Client: The target is the zinc-finger of transposase IS204/IS1001/IS1096/IS1165 from Paracoccaceae: MPYTKVILGPRYQVRLEDMAATDCVFARCLACDRTWRIATHRLHDRYPAYERLLDITREMKCPCGAVGEQFVWHVLRASISVR

The starting nanobody, numbered sequentially along its chain, is: QVQLQESGGGLVQAGGSLRLSCAASAALSDIVVMGWYRQAPGKERAAAAAALWDGRTVAADSVKGRFTISRDNAKNTVYLQMNSLKPEDTAVYYCAAFVLRNILREYWGQGTQVTVSS

A model of the two together, with the target as the first chain:
């Protein structure tokens, strides 16, 4: 697969502007193991480009009742390699 | 459980064309991204090309302009059209996919041999 999964935890200060156009972004609820696709254009509509994913996470809610601290970001990133 | 089945490999002369197929047991709407790695003898696996669910594609620089990826939703199949083949394209081509149902998982096919003779 020319894509790899990268898990972004709270201690990484990744910003919205650091996401590549080819990235596929998901949130995973650690309480119920559910994963959702996140439309990155909607994040750009709501948050400034410098906003940290950490801070965006605090506003998230899962239908199971879990809140912000129980989410991690999964990013599928293109892994084009010359090897 | 998702299964991926490659087909379409074979022997071809330099400058020729082949079309690889990857049939998935999951609906393509659940497949976030599907694509190919290739592995030449004595080399590490290298990404070749992939298609996202929304039609965007990526390709390695070594194959840009020569390889085209497409989808057939009626057959749950993704195709890799390989044109202007070169001997350095000789490799085993592996189909892979990330599928999202409740959990995001990666699945691999068994591979198909492509041999390009000079």
């Amino acid at each position: 697969m020319p894509y790899t999964k990268v898990i972004l935890g709270p201690r990484y200060q990744v910003r919205l502007e650091d996401m590549a156009a080819t990235d596929c972004v998901f949130a995973r609820c650690l309480a119920c193991d559910r994963t959702w696709r996140i439309a990155t254009h909607r994040l750009h509509d709501r948050y400034p480009a410098y906003e940290r994913l950490l801070d965006i996470t605090r506003e998230m809610k899962c239908p199971c009742g879990a809140v912000g601290e129980q989410f991690v970001w999964h990013v599928l990133r293109a892994s084009i390699s010359v090897r | 459980q998702v299964q991926l089945q490659e087909s379409g490999g074979g022997l071809v002369q330099a400058g020729g064309s082949l079309r690889l197929s990857c049939a998935a047991s999951a609906a393509l709407s659940d497949i976030v991204v599907m694509g190919w790695y290739r592995q030449a003898p004595g080399k590490e696996r290298a990404a070749a090309a992939a298609a996202l669910w929304d039609g965007r594609t990526v390709a390695a620089d070594s194959v840009k302009g020569r390889f085209t990826i497409s989808r057939d939703n009626a057959k749950n199949t993704v195709y890799l059209q390989m044109n202007s083949l070169k001997p350095e394209d000789t490799a085993v081509y592996y189909c892979a996919a990330f599928v999202l149902r409740n959990i995001l998982r990666e699945y691999w096919g068994q591979g198909t041999q492509v041999t390009v003779s000079s």

Consultant: Every structure and binding outcome here is a prediction from modelling, not a measurement.

Client: What does Leu104→Val in the nanobody's CDR3 do to binding?

Consultant: It is predicted to impair binding. Leu104 rests against the target's Phe26 and Leu76. The mutant has no reliable pose, but the shorter valine may fall short of that hydrophobic patch.

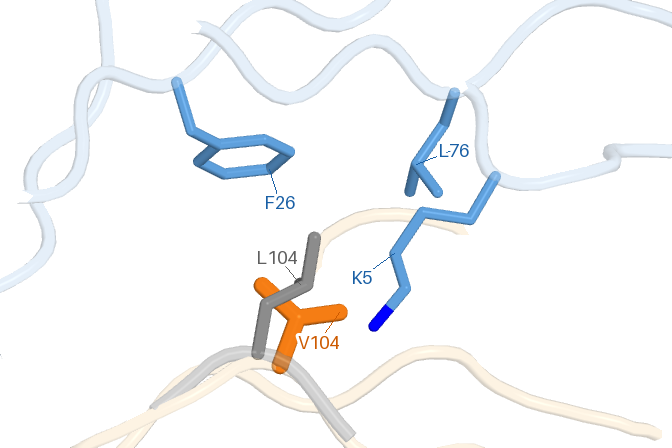
Leu104→Val near target Lys5, Phe26 and Leu76, with the old side chain gray, the new one orange and target residues blue. Each close-up shows one of several predicted models, with close polar atoms joined by dashes; the discussion ignores those that don't recur across predictions.

Client: Does Leu52→Glu in CDR2 improve binding?

Consultant: No, predicted binding is far worse. Leu52 lies against the target's Tyr3 and Cys24. Glutamate's placement is uncertain, though burying a charge on that largely nonpolar surface is probably costly.

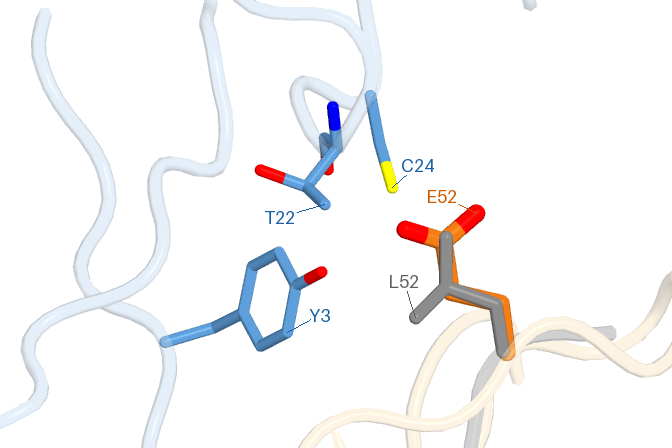
Leu52→Glu overlaid on the earlier pose, with target Tyr3, Thr22 and Cys24.

Client: Would Leu100→Ile in CDR3 tighten or loosen the grip?

Consultant: Loosen it, by prediction. Leu100 meets the target's Phe26 and Thr35. Isoleucine is similarly greasy but branches nearer the backbone, so shape may matter, although no dependable pose confirms this.

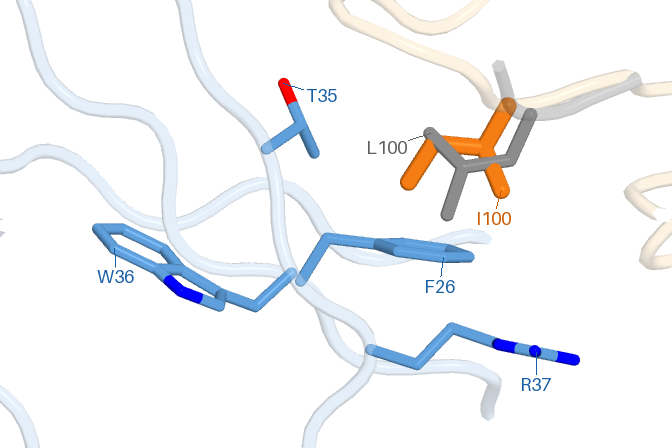
Leu100→Ile with target Phe26, Thr35, Trp36 and Arg37.

Client: Is Arg56→Val an upgrade over the best design so far?

Consultant: No, it's a large predicted downgrade. Arg56 in CDR2 hydrogen-bonds to the backbone of target Ala21. Valine's side chain cannot do that, but with the mutant's contacts unresolved, the cause stays open.

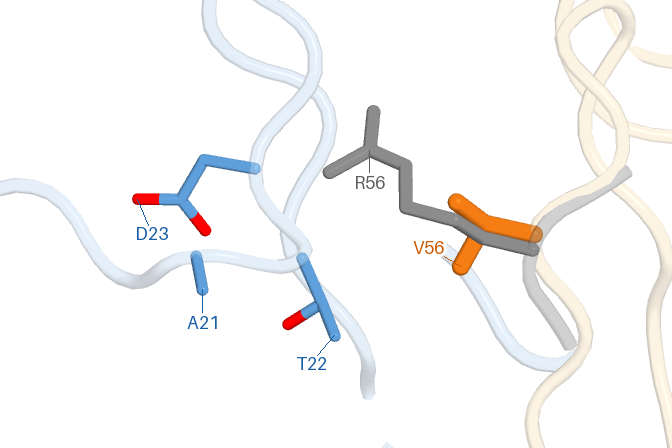
Arg56→Val overlaid on the earlier pose, with target Ala21, Thr22 and Asp23.

Client: Explain what Val33→Trp/Trp53→Tyr does to binding.

Consultant: It severely impairs modelled binding. Val33 in CDR1 sits against the target's Met1 and Tyr3, and Trp53 in CDR2 against its Cys24 and Arg37. Tryptophan at 33 might crowd the target's N-terminus, but the pose is uncertain and neither swap is tested alone.

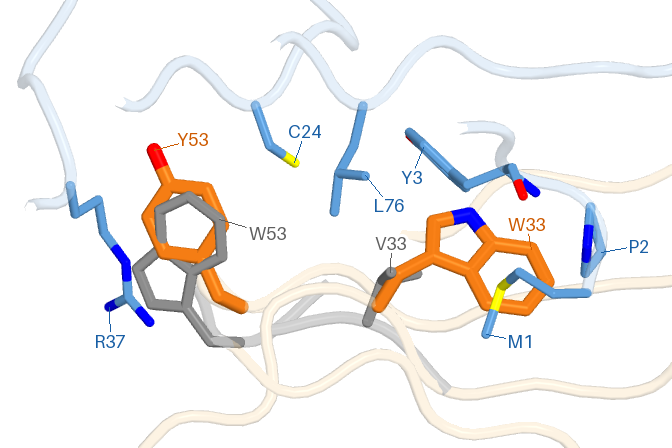
Val33→Trp/Trp53→Tyr overlaid on the earlier pose, with target Met1, Tyr3, Cys24 and Arg37.

Client: Does Ser29→Asn/Asn102→Leu improve binding?

Consultant: No, it is expected to bind worse. Ser29 in CDR1 only grazes target Arg37, while Asn102 in CDR3 forms a backbone-to-backbone hydrogen bond with target Thr35. Leucine could in principle keep that bond, and the new contacts are unclear, so the loss is unexplained.

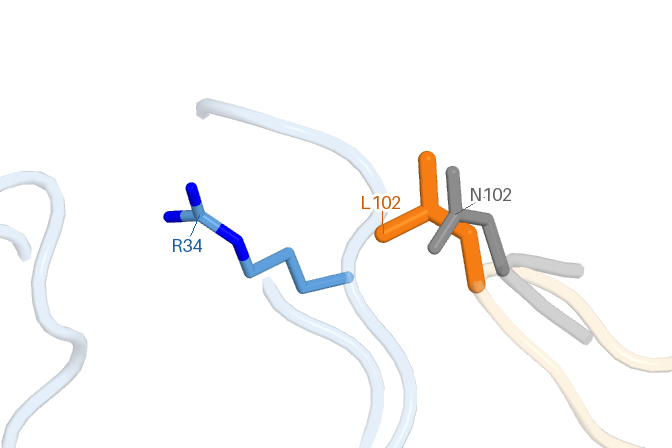
Asn102→Leu with target Arg34.

Client: Would Ala50→Val in CDR2 tighten or loosen the grip?

Consultant: The prediction is a looser grip. Ala50 nestles against the target's Pro2 and Tyr3. The mutant cannot be placed reliably, but there may be too little room for valine.

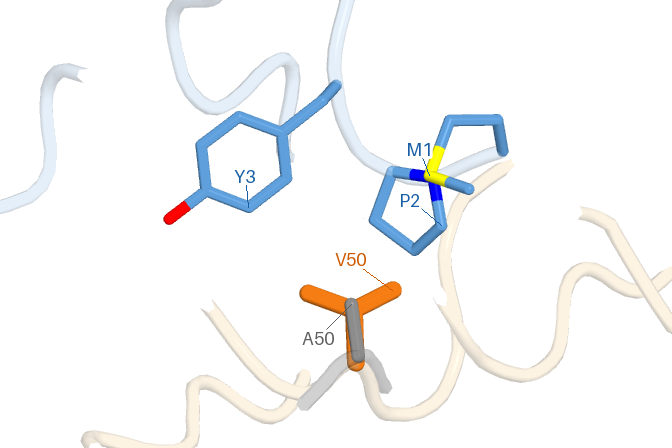
Ala50→Val overlaid on the earlier pose, with target Met1, Pro2 and Tyr3.

Client: Is Phe98→Ser/Glu106→Arg in CDR3 an upgrade?

Consultant: No, it's a steep downgrade in predicted binding. Phe98 spans the target's Met1, Tyr3, Lys5 and Leu76, whereas Glu106 only brushes Met1 and Tyr3. Losing the ring is a plausible cause, though the pose is unresolved and the charge reversal may contribute.

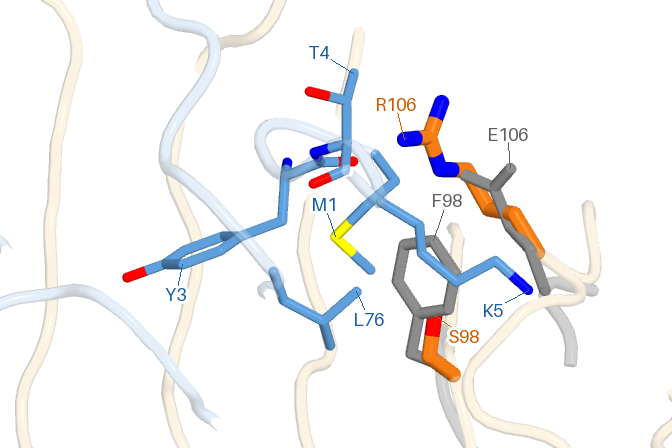
Phe98→Ser/Glu106→Arg overlaid on the earlier pose, with target Met1, Tyr3, Lys5 and Leu76.

Client: What does Trp53→Asp do to binding?

Consultant: It enhances predicted binding. Tryptophan leans on the target's Cys24 and Arg37, while aspartate forms a salt bridge with Arg37, suggesting that this spot prefers a complementary charge to bulk. Elsewhere, binder Leu104 gains contact with target Lys5, and framework Tyr37 loses its hydrogen bond to the backbone of target Met1. This mutant becomes the best design so far.

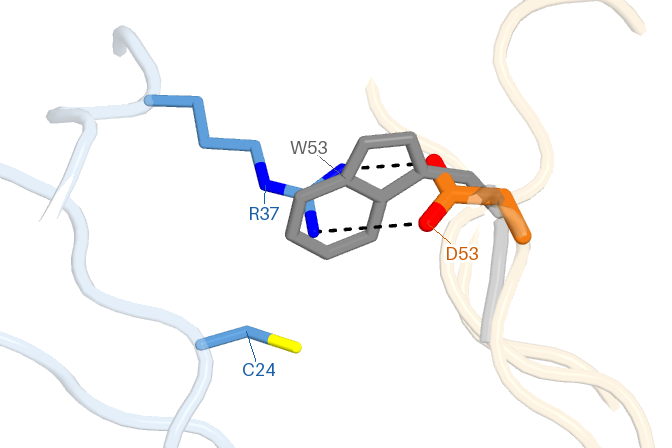
Trp53→Asp with target Cys24 and Arg37.

Client: Does adding Val58→Leu/Glu106→Tyr improve binding?

Consultant: Yes, in the prediction. In the Asp53 design, Val58 in CDR2 only skims the target, whereas leucine settles against its Tyr3, Thr22, Ile80 and Val82. Tyr106 likewise turns a marginal contact with target Met1 into close packing. Both seem to cover more nonpolar surface, so neither gets sole credit. Both carry forward with Asp53.

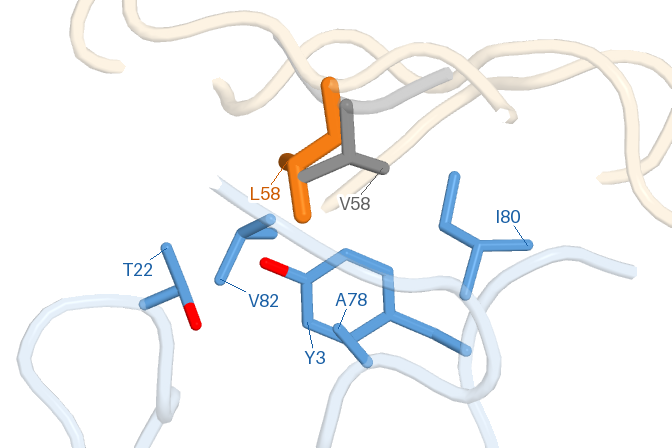
Val58→Leu with target Tyr3, Thr22, Ile80 and Val82.

Client: Would Gly35→Arg/Ala96→Pro tighten or loosen the grip?

Consultant: It is expected to loosen it greatly. Gly35 in CDR1 just reaches the target's Met1 and Pro2, and Ala96 in CDR3 sits against Met1. No trustworthy pose emerges, but arginine could crowd the target's N-terminus, and proline could distort the binder's backbone.

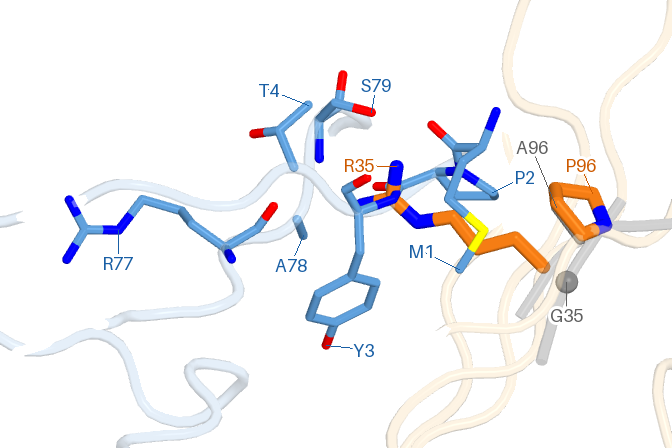
Gly35→Arg/Ala96→Pro overlaid on the earlier pose, with target Met1, Pro2 and Tyr3.

Client: Is Arg56→Phe an upgrade over the best design so far?

Consultant: No, here it's a large predicted downgrade. Phenylalanine cannot supply arginine's hydrogen bond to the backbone of target Ala21, and the model is too uncertain to show whether the ring gains anything in exchange.

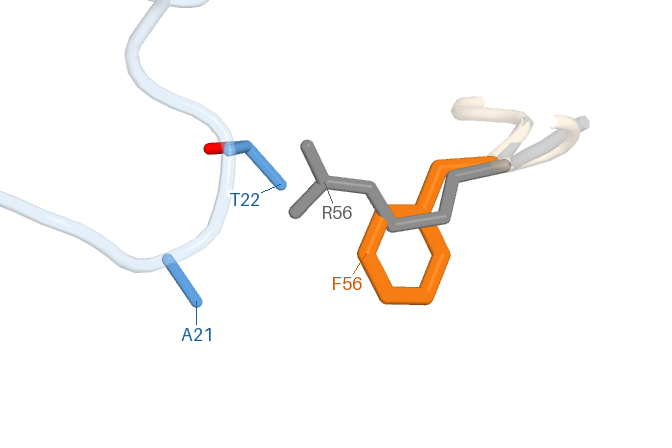
Arg56→Phe overlaid on the earlier pose, with target Ala21 and Thr22.

Client: Explain what Leu58→Tyr/Ala96→Trp/Ala97→Ile does.

Consultant: It sharply impairs computed binding. Leu58 fits among the target's Tyr3, Thr22, Ile80 and Val82, while Ala96 and, faintly, Ala97 meet its Met1. Every swap adds bulk, so crowding is plausible, but there is no clear pose and no single culprit.

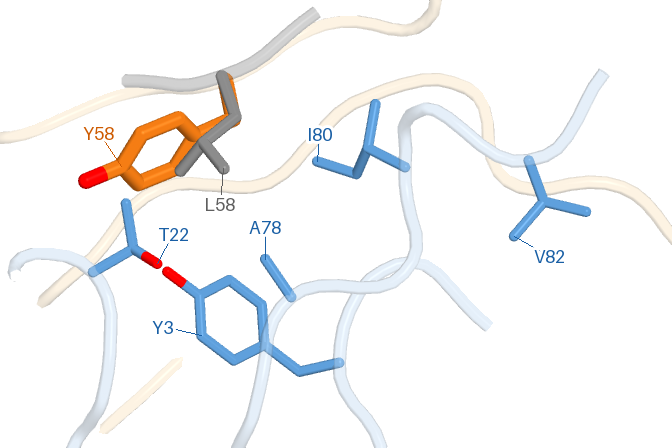
Leu58→Tyr with target Tyr3, Thr22, Ile80 and Val82.

Client: Does Val32→Ser/Arg56→Asp/Leu100→Lys improve binding?

Consultant: No, predicted binding is much worse. Val32 in CDR1 covers the target's Cys24, Phe26 and Leu76, Leu100 meets its Phe26 and Thr35, and Arg56 bonds to its Ala21 backbone. The new contacts are unresolved. Polar replacements probably suit the Phe26 patch poorly, and aspartate cannot donate arginine's hydrogen bond.

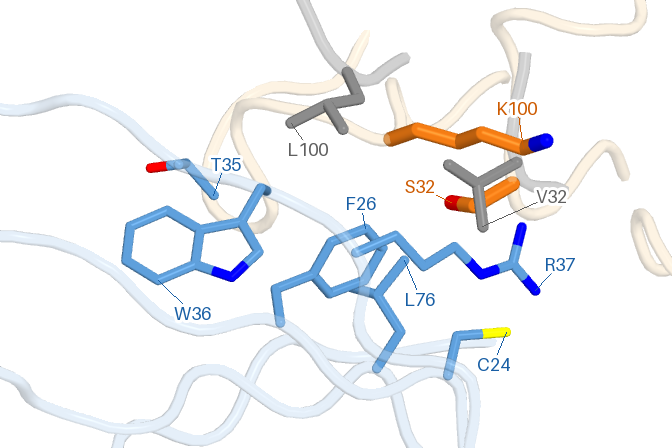
Val32→Ser/Leu100→Lys overlaid on the earlier pose, with target Cys24, Phe26, Thr35 and Leu76.

Client: Would Leu58→Phe tighten or loosen the grip?

Consultant: Loosen it considerably, by prediction. Leucine occupies the space by the target's Tyr3, Thr22, Ile80 and Val82, and the mutant has no convincing pose. Taken with the valine and tyrosine versions, this suggests a site that rewards reach but cannot accommodate a rigid ring.

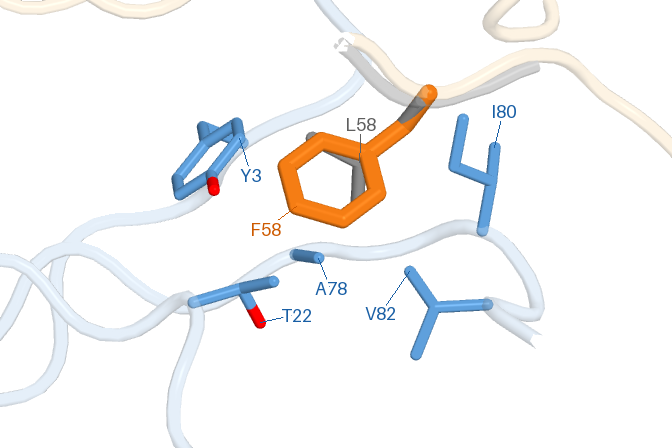
Leu58→Phe overlaid on the earlier pose, with target Tyr3, Thr22, Ile80 and Val82.

Client: Is Leu52→Pro/Asn102→Thr an upgrade?

Consultant: No, it's a major downgrade in modelled binding. Pro52 retains leucine's contact with target Tyr3, but Thr102 loses the backbone hydrogen bond to target Thr35 and only grazes it and Asp33. Binder Val32, Leu58 and Phe98 also lose their packing with target Leu76, Tyr3 and Lys5, respectively. Either swap may shift the loops enough to cause these scattered losses.

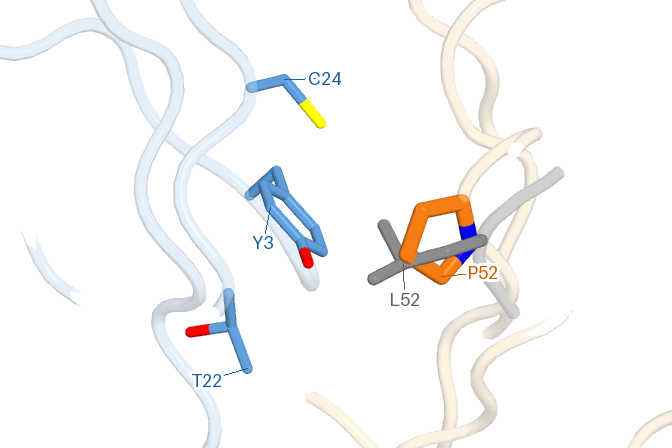
Leu52→Pro with target Tyr3, Thr22 and Cys24.

Client: What does Leu52→Val/Arg56→Phe/Ile103→Gly do to binding?

Consultant: It enhances predicted binding, and all three swaps carry forward. Val52 stays against target Tyr3, and Phe56 trades the bond to target Ala21 for packing against Thr22. Gly103 in CDR3, like isoleucine, hardly engages the target. Binder Leu58 gains target Pro2 and loses Thr22, while Phe98 loses target Lys5.

Since Arg56→Phe alone fares so badly, its effect appears to depend on its companions. The smaller Val52 might make room for the ring, or glycine might relax CDR3, but the contacts don't settle it.

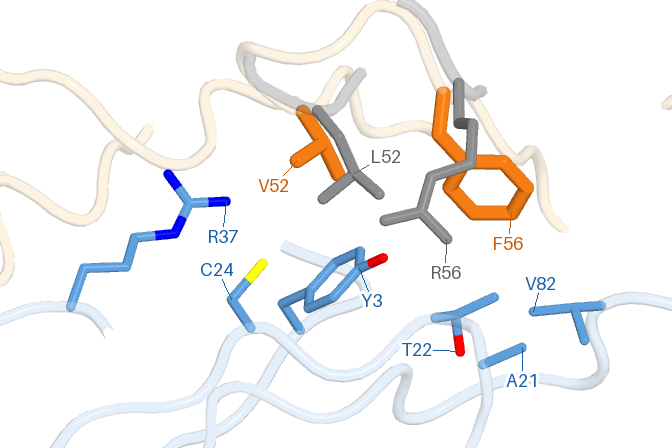
Leu52→Val/Arg56→Phe with target Tyr3, Ala21, Thr22 and Cys24.

Client: Does Val33→Asn/Ala59→Gln/Leu104→Phe improve binding?

Consultant: No, it is expected to bind far worse. Val33 lies against the target's Met1 and Tyr3, Ala59 in CDR2 scarcely reaches its Ile80, and Leu104 rests on its Lys5, Phe26 and Leu76. With no reliable pose, added polarity at 33 and bulk at 104 are only candidate explanations.

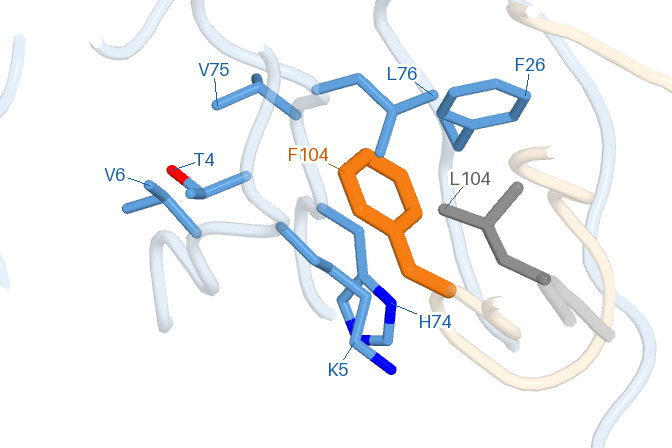
Leu104→Phe overlaid on the earlier pose, with target Lys5, Phe26 and Leu76.

Client: Which design comes out best overall?

Consultant: The one carrying Leu52→Val/Trp53→Asp/Arg56→Phe/Val58→Leu/Ile103→Gly/Glu106→Tyr. It is predicted to bind far better than the start, with moderate confidence in its modelled interface.

Its sequence is: QVQLQESGGGLVQAGGSLRLSCAASAALSDIVVMGWYRQAPGKERAAAAAAVDDGFTLAADSVKGRFTISRDNAKNTVYLQMNSLKPEDTAVYYCAAFVLRNGLRYYWGQGTQVTVSS

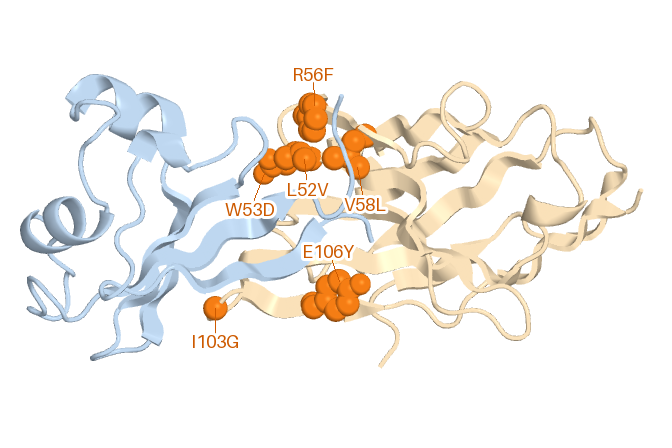
The final complex, with the target pale blue, the binder pale orange and side chains that differ from the start as orange spheres.

Client: What does this target want from a binder?

Consultant: The predictions favor closely fitted hydrophobic side chains over two areas. Around the target's Met1, Pro2 and Tyr3, they favor small binder residues at Val33, Ala47, Ala50, Val52 and Ala96, with aromatic rings at Phe98 and Tyr106. Leu58 extends that coverage to target Ile80. Around the target's Phe26 and Leu76, they favor the binder's aliphatic Val32, Leu100 and Leu104, and even conservative swaps at those leucines lose ground.

Beside these areas, they favor Asp53 opposite target Arg37. Phe56 against target Thr22 is favored only in the design that also has Val52 and Gly103.

The predictions argue against a negative charge at binder position 52, extra bulk at 50 and aromatic rings at 58. Less directly, because those swaps come in groups, they also discourage crowding the target's N-terminus, adding prolines at the interface and replacing the binder's hydrophobic contacts with polar side chains.